# Side-chain swaps in a minibinder against a DinB family protein

The target was a DinB family protein from Actinomycetes.

Target sequence: MSTEHDEILAMLANQRDSLLITVRGLSDEDARKRTTVSELTLGGLVKHVTACQAFWTRVFVEADGVLPEGMINSDQYRMTEEETLAGLVADYAAAFEATERAVAGQADLGREVPLPVFPWGPQETQYWSVRRILLHLLRETAHHCGHADIIRESLDGANTTAQWA

Starting minibinder sequence: RRELRRREGEYTEEDEEIYEINLKRVLQRAMERRGGADLQWDIFFRAQDLLGALGIVEPLDDDDVDELVDML

In silico complex, binder last:
């Protein structure tokens, strides 16, 4: 396993932990609560990042260019009354572990894989390297960590940086 | 029409259908204006995040779509 594999996994794990810190100690009710003008909630963000994690891992593992069913689904932003924060965090942990195993199995992060196409979109198949997929996933997670930080502070004043320390 | 109606209560199946219609329109317009297929997945996630954050529950007209694409 290369230094690049280790560096990318470490960065991904750091962002996972940053997101998980934002939900530390929350009740299910608070995780569903809207605290800004946005519809985003902490529970919804954990759910959404989990979906992104699983989707991109599937893309480079299966490498088949197939668009999974349910990809266009607004429910991935909403923690339902039937969901618990603990359950969503467990789902996130499982999706992340699957990514770790998948990355460990990639001898060459420069390997290119076909991206899915939408039936109503451009039909030319795009190719990304596994490395580009992982960088995109890092960007997606970090972007939502910023949202989660502000939502958590608005909810109860908790500061993510202080919680790390 | 400058202010769009947003979700006030529980998510409905009709809200999901409107979300999908709006997402397709915003994505298609953004690809037309910004470039081809090689940015499709970056634009897709940004558009999905934007619409998820806004919670719009009515079909967008062309001016609304252009305004949202400007945000991407």

Every verdict on binding here came from scoring the interface of a predicted structure, so structures and outcomes alike were computed, not measured.

## The rim of the interface

The first step made two swaps in the binder's first helix, E20D and Q28L. Adding them was predicted to make binding no different, so the starting design remained our baseline. The shorter D20 still rested against target I72, and L28 lay against target W120 as the glutamine had. Keeping the same partners may explain why so little changed.

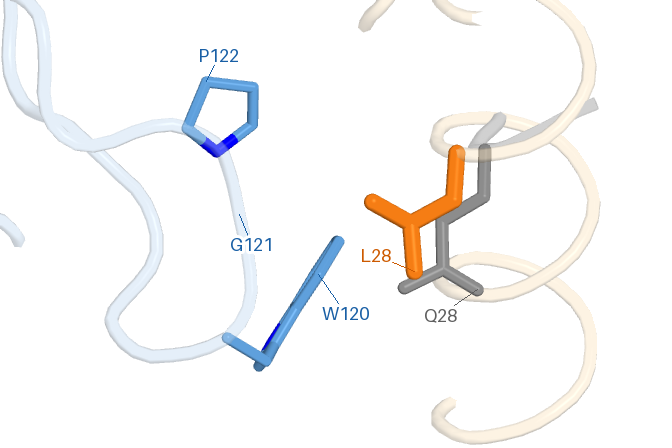
Binder swap Q28L, with the old side chain in gray, the new one in orange, and target W120, G121 and P122 in blue. Only one of the repeated predictions is pictured each time, with dashes for its possible hydrogen bonds; the description keeps to bonds found in a majority of the models.

Introduced into the binder's opening loop, R7E was a neutral change for predicted binding. R7 had formed a salt bridge with target E39 while sitting near the like charge of target R78, and the glutamate could not be placed reliably. With both charges nearby, this spot may have had little preference for either sign.

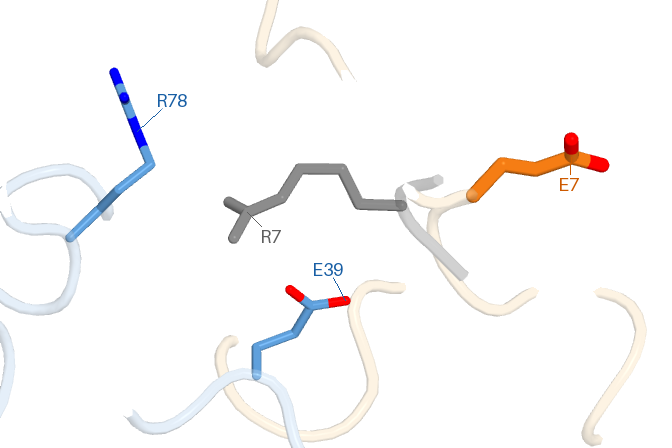
Binder swap R7E beside target E39 and R78.

In the binder's second helix, A37T left the computed affinity about where it was. The alanine had touched target P122 and made a backbone hydrogen bond to target Q126. A threonine could in principle keep such a bond, but its position was too uncertain to tell us.

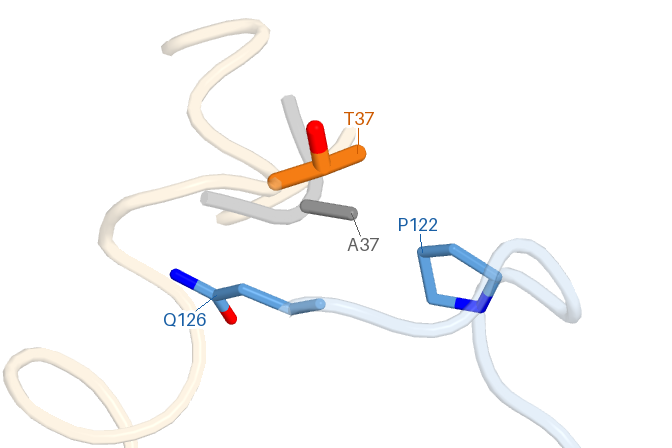
Binder swap A37T with target P122 and Q126.

R6Q and L39R, applied together, yielded a binder modelled as equivalent to the baseline. Binder R6 had hydrogen-bonded to the backbone of target V37, close to the positive target R34, while binder L39 only grazed target Q126. Neither replacement settled into a clear position, and neither was kept.

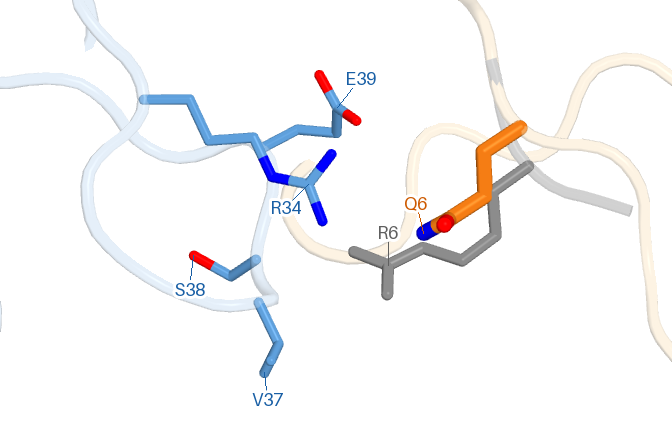
Binder swap R6Q near target R34, V37, S38 and E39.

## The central aromatics and the W120 loop

Next came K24Y in the first helix and F44Y in the second, and adding them was expected to weaken binding. Binder K24 had leaned on target W120, and F44 had nestled against target M71, I72 and F118. The modelling left both tyrosines poorly defined, and this step alone could not separate their effects.

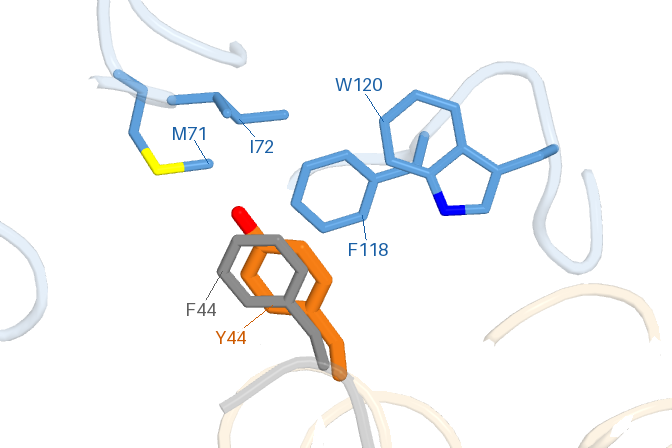
Binder swap F44Y among target M71, I72, F118 and W120.

Introduced by itself, F44Y was also a setback for predicted binding, so it could account for the previous loss. Tyrosine differs from phenylalanine only by a hydroxyl, which is costly to bury without a hydrogen-bond partner. The greasy patch of target M71, I72 and F118 probably offered none, though the ring's placement was again uncertain.

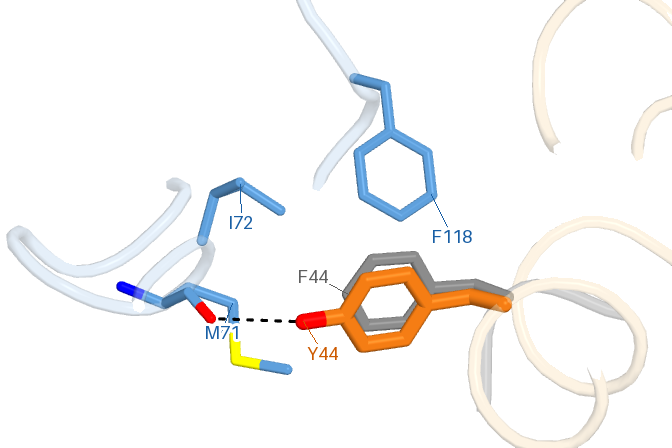
Binder swap F44Y facing target M71, I72 and F118.

One residue along, F45D gave a greatly improved predicted affinity and became the new baseline. The phenylalanine had pressed against target C52, F55, W56 and M71. The aspartate instead hydrogen-bonded to target W56 and H136, and lay against target E140 despite their shared charge. Elsewhere, binder R6 gained a salt bridge to target E39, and binder D42 lost one to target R139. The likely lesson is that a site lined with hydrophobic residues can still hold polar groups better served by a small hydrogen-bond acceptor.

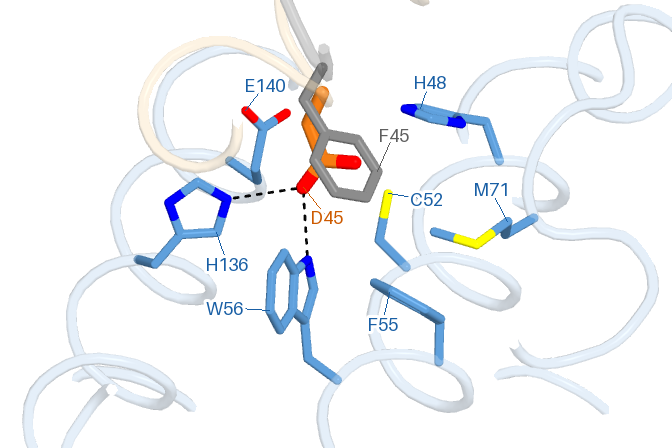
Binder swap F45D with target H48, C52, F55, W56, M71, H136 and E140.

E20Q and L27F, applied to the first helix, yielded a binder predicted to be tighter, and both were carried forward. Q20 kept its contact with target I72 and added a hydrogen bond to that residue's backbone. Where L27 had reached only target W120, F27 also met F118 and P122. An amide can donate a hydrogen bond where a carboxylate cannot, and a flat ring suits aromatics and proline, so either swap could have helped.

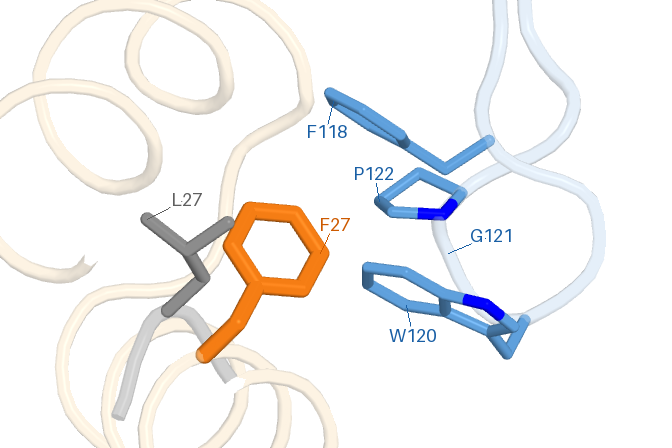
Binder swap L27F against target F118, W120, G121 and P122.

Adding K24M and G55V to that baseline was predicted to make binding weaker. M24 stayed on target W120, and V55, in a binder loop, pressed on target E39, which the glycine had hardly reached. Binder A37 lost touch with target P122. These contacts did not clearly explain the loss, although the loop may have needed glycine's backbone freedom.

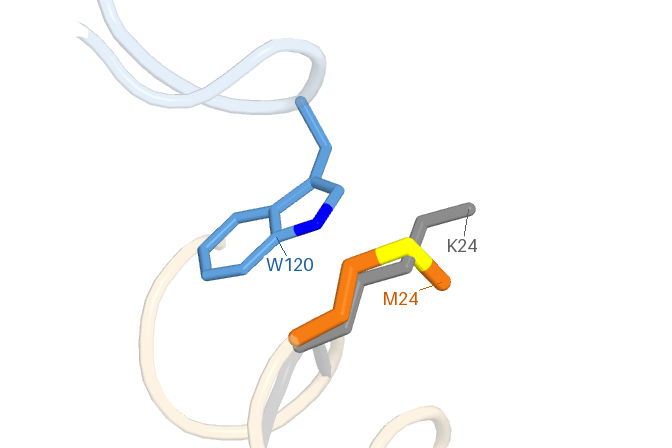
Binder swap K24M next to target W120.

## From L40 and Y77 across to F118

Introduced together, R7A and A53I were a large setback for modelled binding. In this baseline R7 only skimmed target E39 and R78, and A7 merely brushed target R34. Binder A53, in the second helix, had sat against target L40 and shared a backbone-to-backbone hydrogen bond with target E39. I53 kept both and also touched target S38. A branched side chain may have crowded this close approach of the two chains, but it was never tested alone.

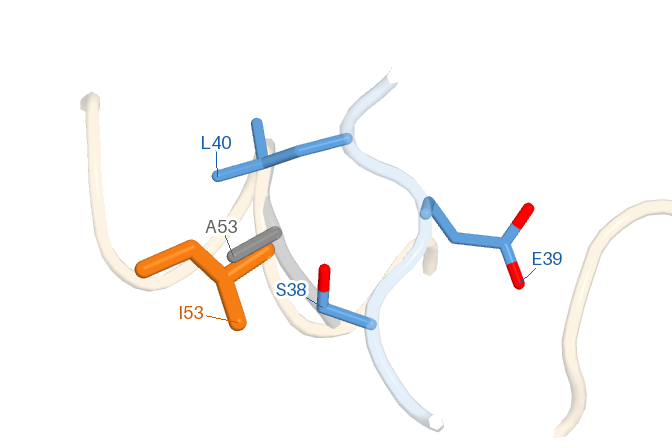
Binder swap A53I beside target S38, E39 and L40.

The pair A37T and F44L gave a lower computed affinity. T37 touched target P122 just as the alanine had, whereas L44 held on to target F118 and W120 but no longer reached M71 and I72. Since A37T had been neutral in the starting design, the likelier cause was a leucine too small to span the patch.

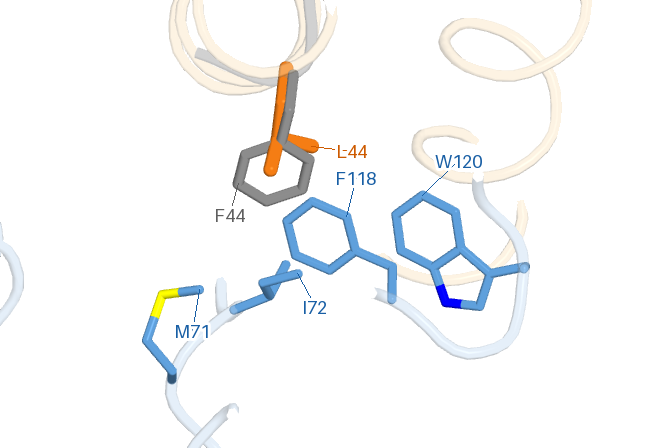
Binder swap F44L with target M71, I72, F118 and W120.

Y19F in the first helix and G52V in the second yielded a binder expected to hold the target more tightly, and both joined the baseline. F19 lay on target N73 and S74, as the tyrosine had. V52 made real contact with target Y77, which the glycine had scarcely met, and binder Q48 gained a hydrogen bond to that same residue. Filling a gap beside Y77 is a plausible explanation, though the two swaps were not separated.

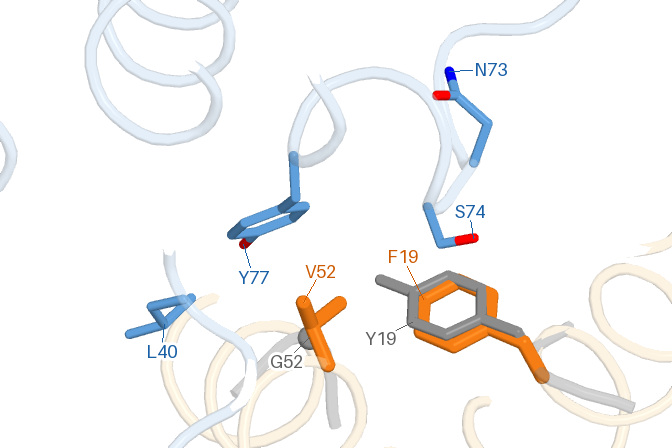
Binder swaps Y19F and G52V near target L40, N73, S74 and Y77.

Adding K24R and D49Y weakened the predicted binding. R24 remained against target W120. In the second helix, D49 had hydrogen-bonded to target Y77, but the much larger Y49 lay against target L40 and H147 instead. Binder Q48 also lost its bond to Y77, and binder R46 its salt bridge to target E140. Perhaps the new packing could not repay that polar network.

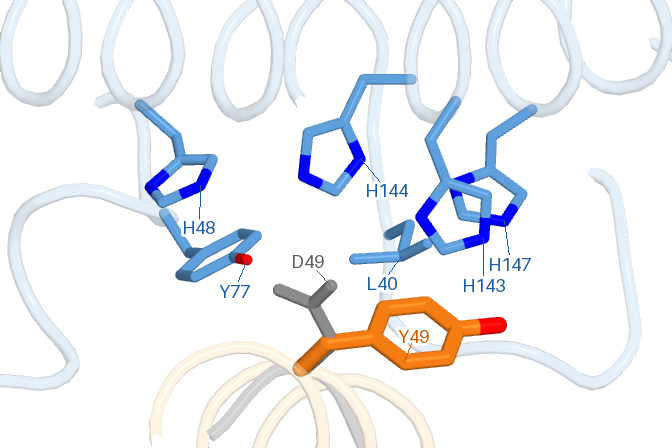
Binder swap D49Y among target L40, H48, Y77, H143, H144 and H147.

## Around Q126 and W128

Introduced into the same baseline, K24L and A37G set computed binding back. L24 still touched target W120, and G37 retained the backbone hydrogen bond to target Q126. Farther off, binder F27 slipped from target P122 and binder W41 from target M71. Glycine may have loosened the second helix, but the leucine could also have contributed.

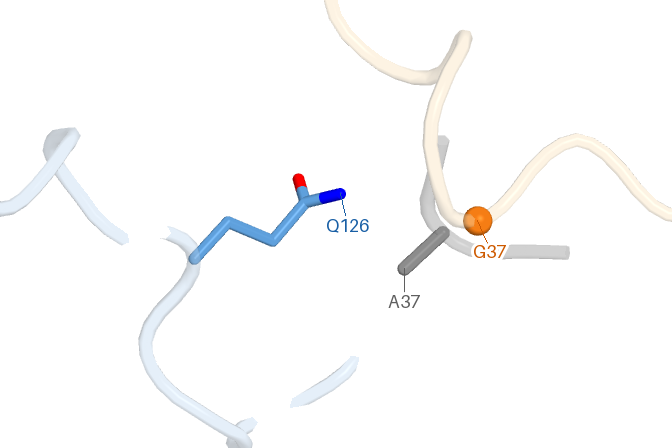
Binder swap A37G beside target Q126.

W41A and D45P, both in the second helix, compromised the predicted affinity. W41 had filled a broad pocket of target F55, W56, M71, P116, F118 and W128, of which alanine reached only W128. P45 gave up the aspartate's hydrogen bond to target H136 and its salt bridge to target R139. Proline also tends to disrupt helices, so either swap offered a reasonable cause.

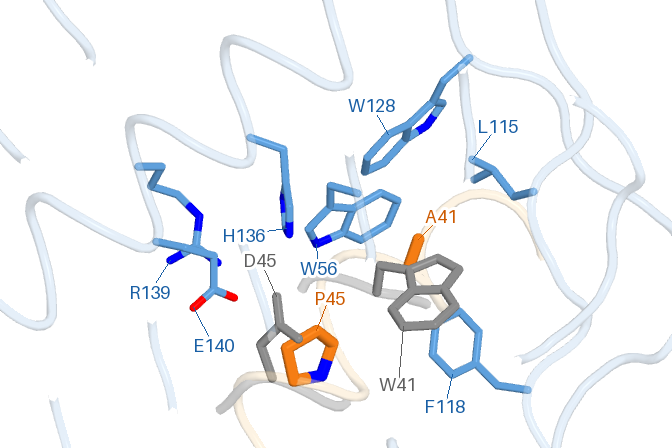
Binder swaps W41A and D45P with target W56, L115, F118, W128, H136, R139 and E140.

## The S74 and F118 loops

F19L and V52M, applied together, yielded a binder predicted to be far looser. L19 largely withdrew from target N73 and S74, where the ring had rested, while the longer M52 kept target Y77 and extended to S74. Binder Y11 also lost its hydrogen bond to S74. This stretch may have preferred a ring at binder position 19, a compact side chain at 52, or both.

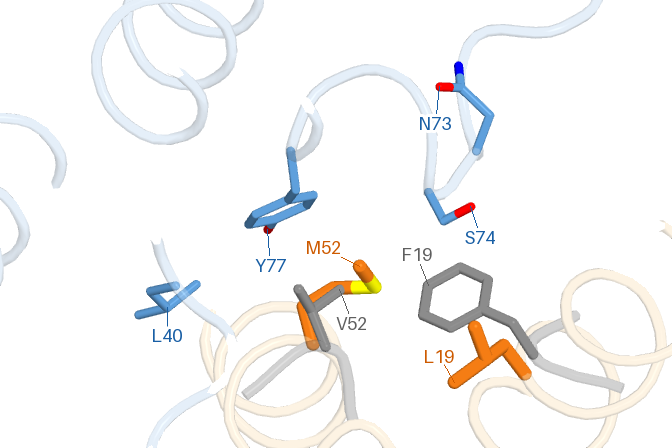
Binder swaps V52M and F19L around target L40, N73, S74 and Y77.

Adding Q40F and V65I was expected to make binding weaker. Binder position 65, in the third helix, had no lasting target contact either way. Q40, in the second, had touched target F118 and P122, but F40 met only F118. Meanwhile binder F27 lost F118 and binder M31 lost P122, suggesting that the new ring competed with its neighbors for the same target surface.

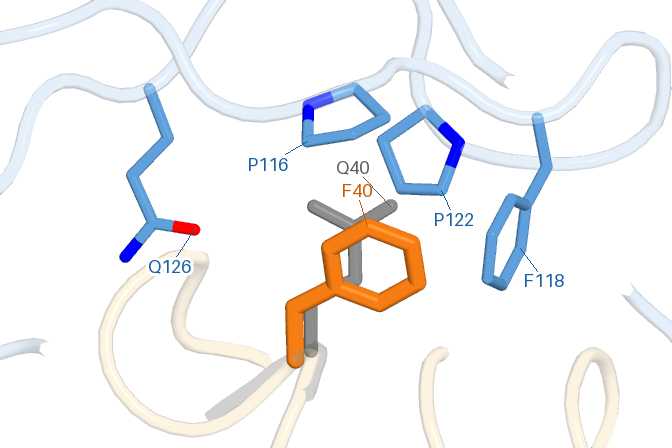
Binder swap Q40F near target P116, F118, P122 and Q126.

Introduced alone, F27R was a major setback for predicted binding. The arginine kept target W120 but let go of F118 and P122, and binder F44 lost contact with target I72. A flexible, charged chain was apparently a poor substitute for a ring on this nonpolar loop.

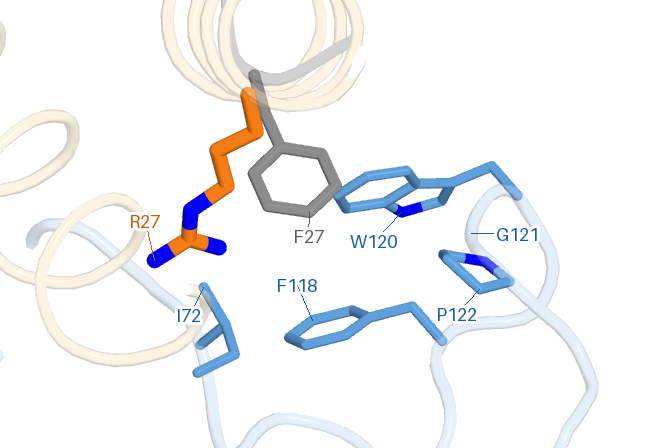
Binder swap F27R with target I72, F118, W120, G121 and P122.

Y11E and F27S together gave a reduced affinity in the model. In the binder's opening loop, E11 preserved the hydrogen bond to target S74 and traded packing against target R78 for a salt bridge, though it came near the negative target D75. S27 hydrogen-bonded to target W120 but surrendered the ring's packing against F118, W120 and P122. The new polar contacts probably did not make up for the lost surface, although neither swap was isolated.

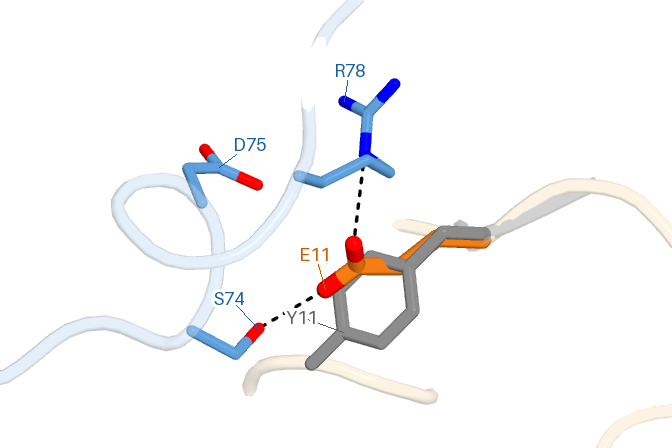
Binder swap Y11E beside target S74, D75 and R78.

## The interface as a whole

The best design in the series carried Y19F, E20Q, L27F, F45D and G52V. It ranked far above the start for predicted binding, and its interface was modelled with confidence.

Final sequence: RRELRRREGEYTEEDEEIFQINLKRVFQRAMERRGGADLQWDIFDRAQDLLVALGIVEPLDDDDVDELVDML

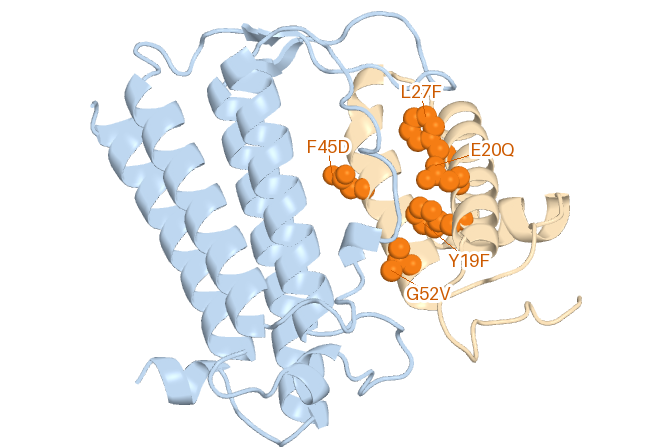
The whole final complex, with the target in pale blue, the binder in pale orange, and side chains that differ from the start as orange spheres.

So what did this target want from a binder? The predictions favored aromatic side chains on its nonpolar surfaces: binder F27 on target F118, W120 and P122, binder F44 spanning target M71, I72, F118 and W120, and probably binder W41 in the pocket by target F55, W56 and W128. Right beside these, they strongly favored aspartate over phenylalanine at binder position 45, facing target H136 and R139.

On the less direct evidence of paired swaps, they also favored a ring at binder position 19 against target N73 and S74, and an amide at 20 for the backbone of target I72. Target Y77 was best served by hydrogen bonds from binder Q48 and D49 with a compact V52 alongside, and target L40 by the small binder A53. Binder positions 6, 7, 28 and 39 looked more tolerant in the starting design.

The clearest things to avoid, by these predictions, were a hydroxyl on the ring at binder position 44 and an arginine at 27. Designs also ranked lower when their swaps included smaller residues at 19, 27, 41 or 44, extra bulk at 40, 49, 53 or 55, glycine at 37 or proline at 45. Every design that replaced binder K24 ranked lower too, always with a second swap, so keeping that lysine on target W120 was the cautious reading.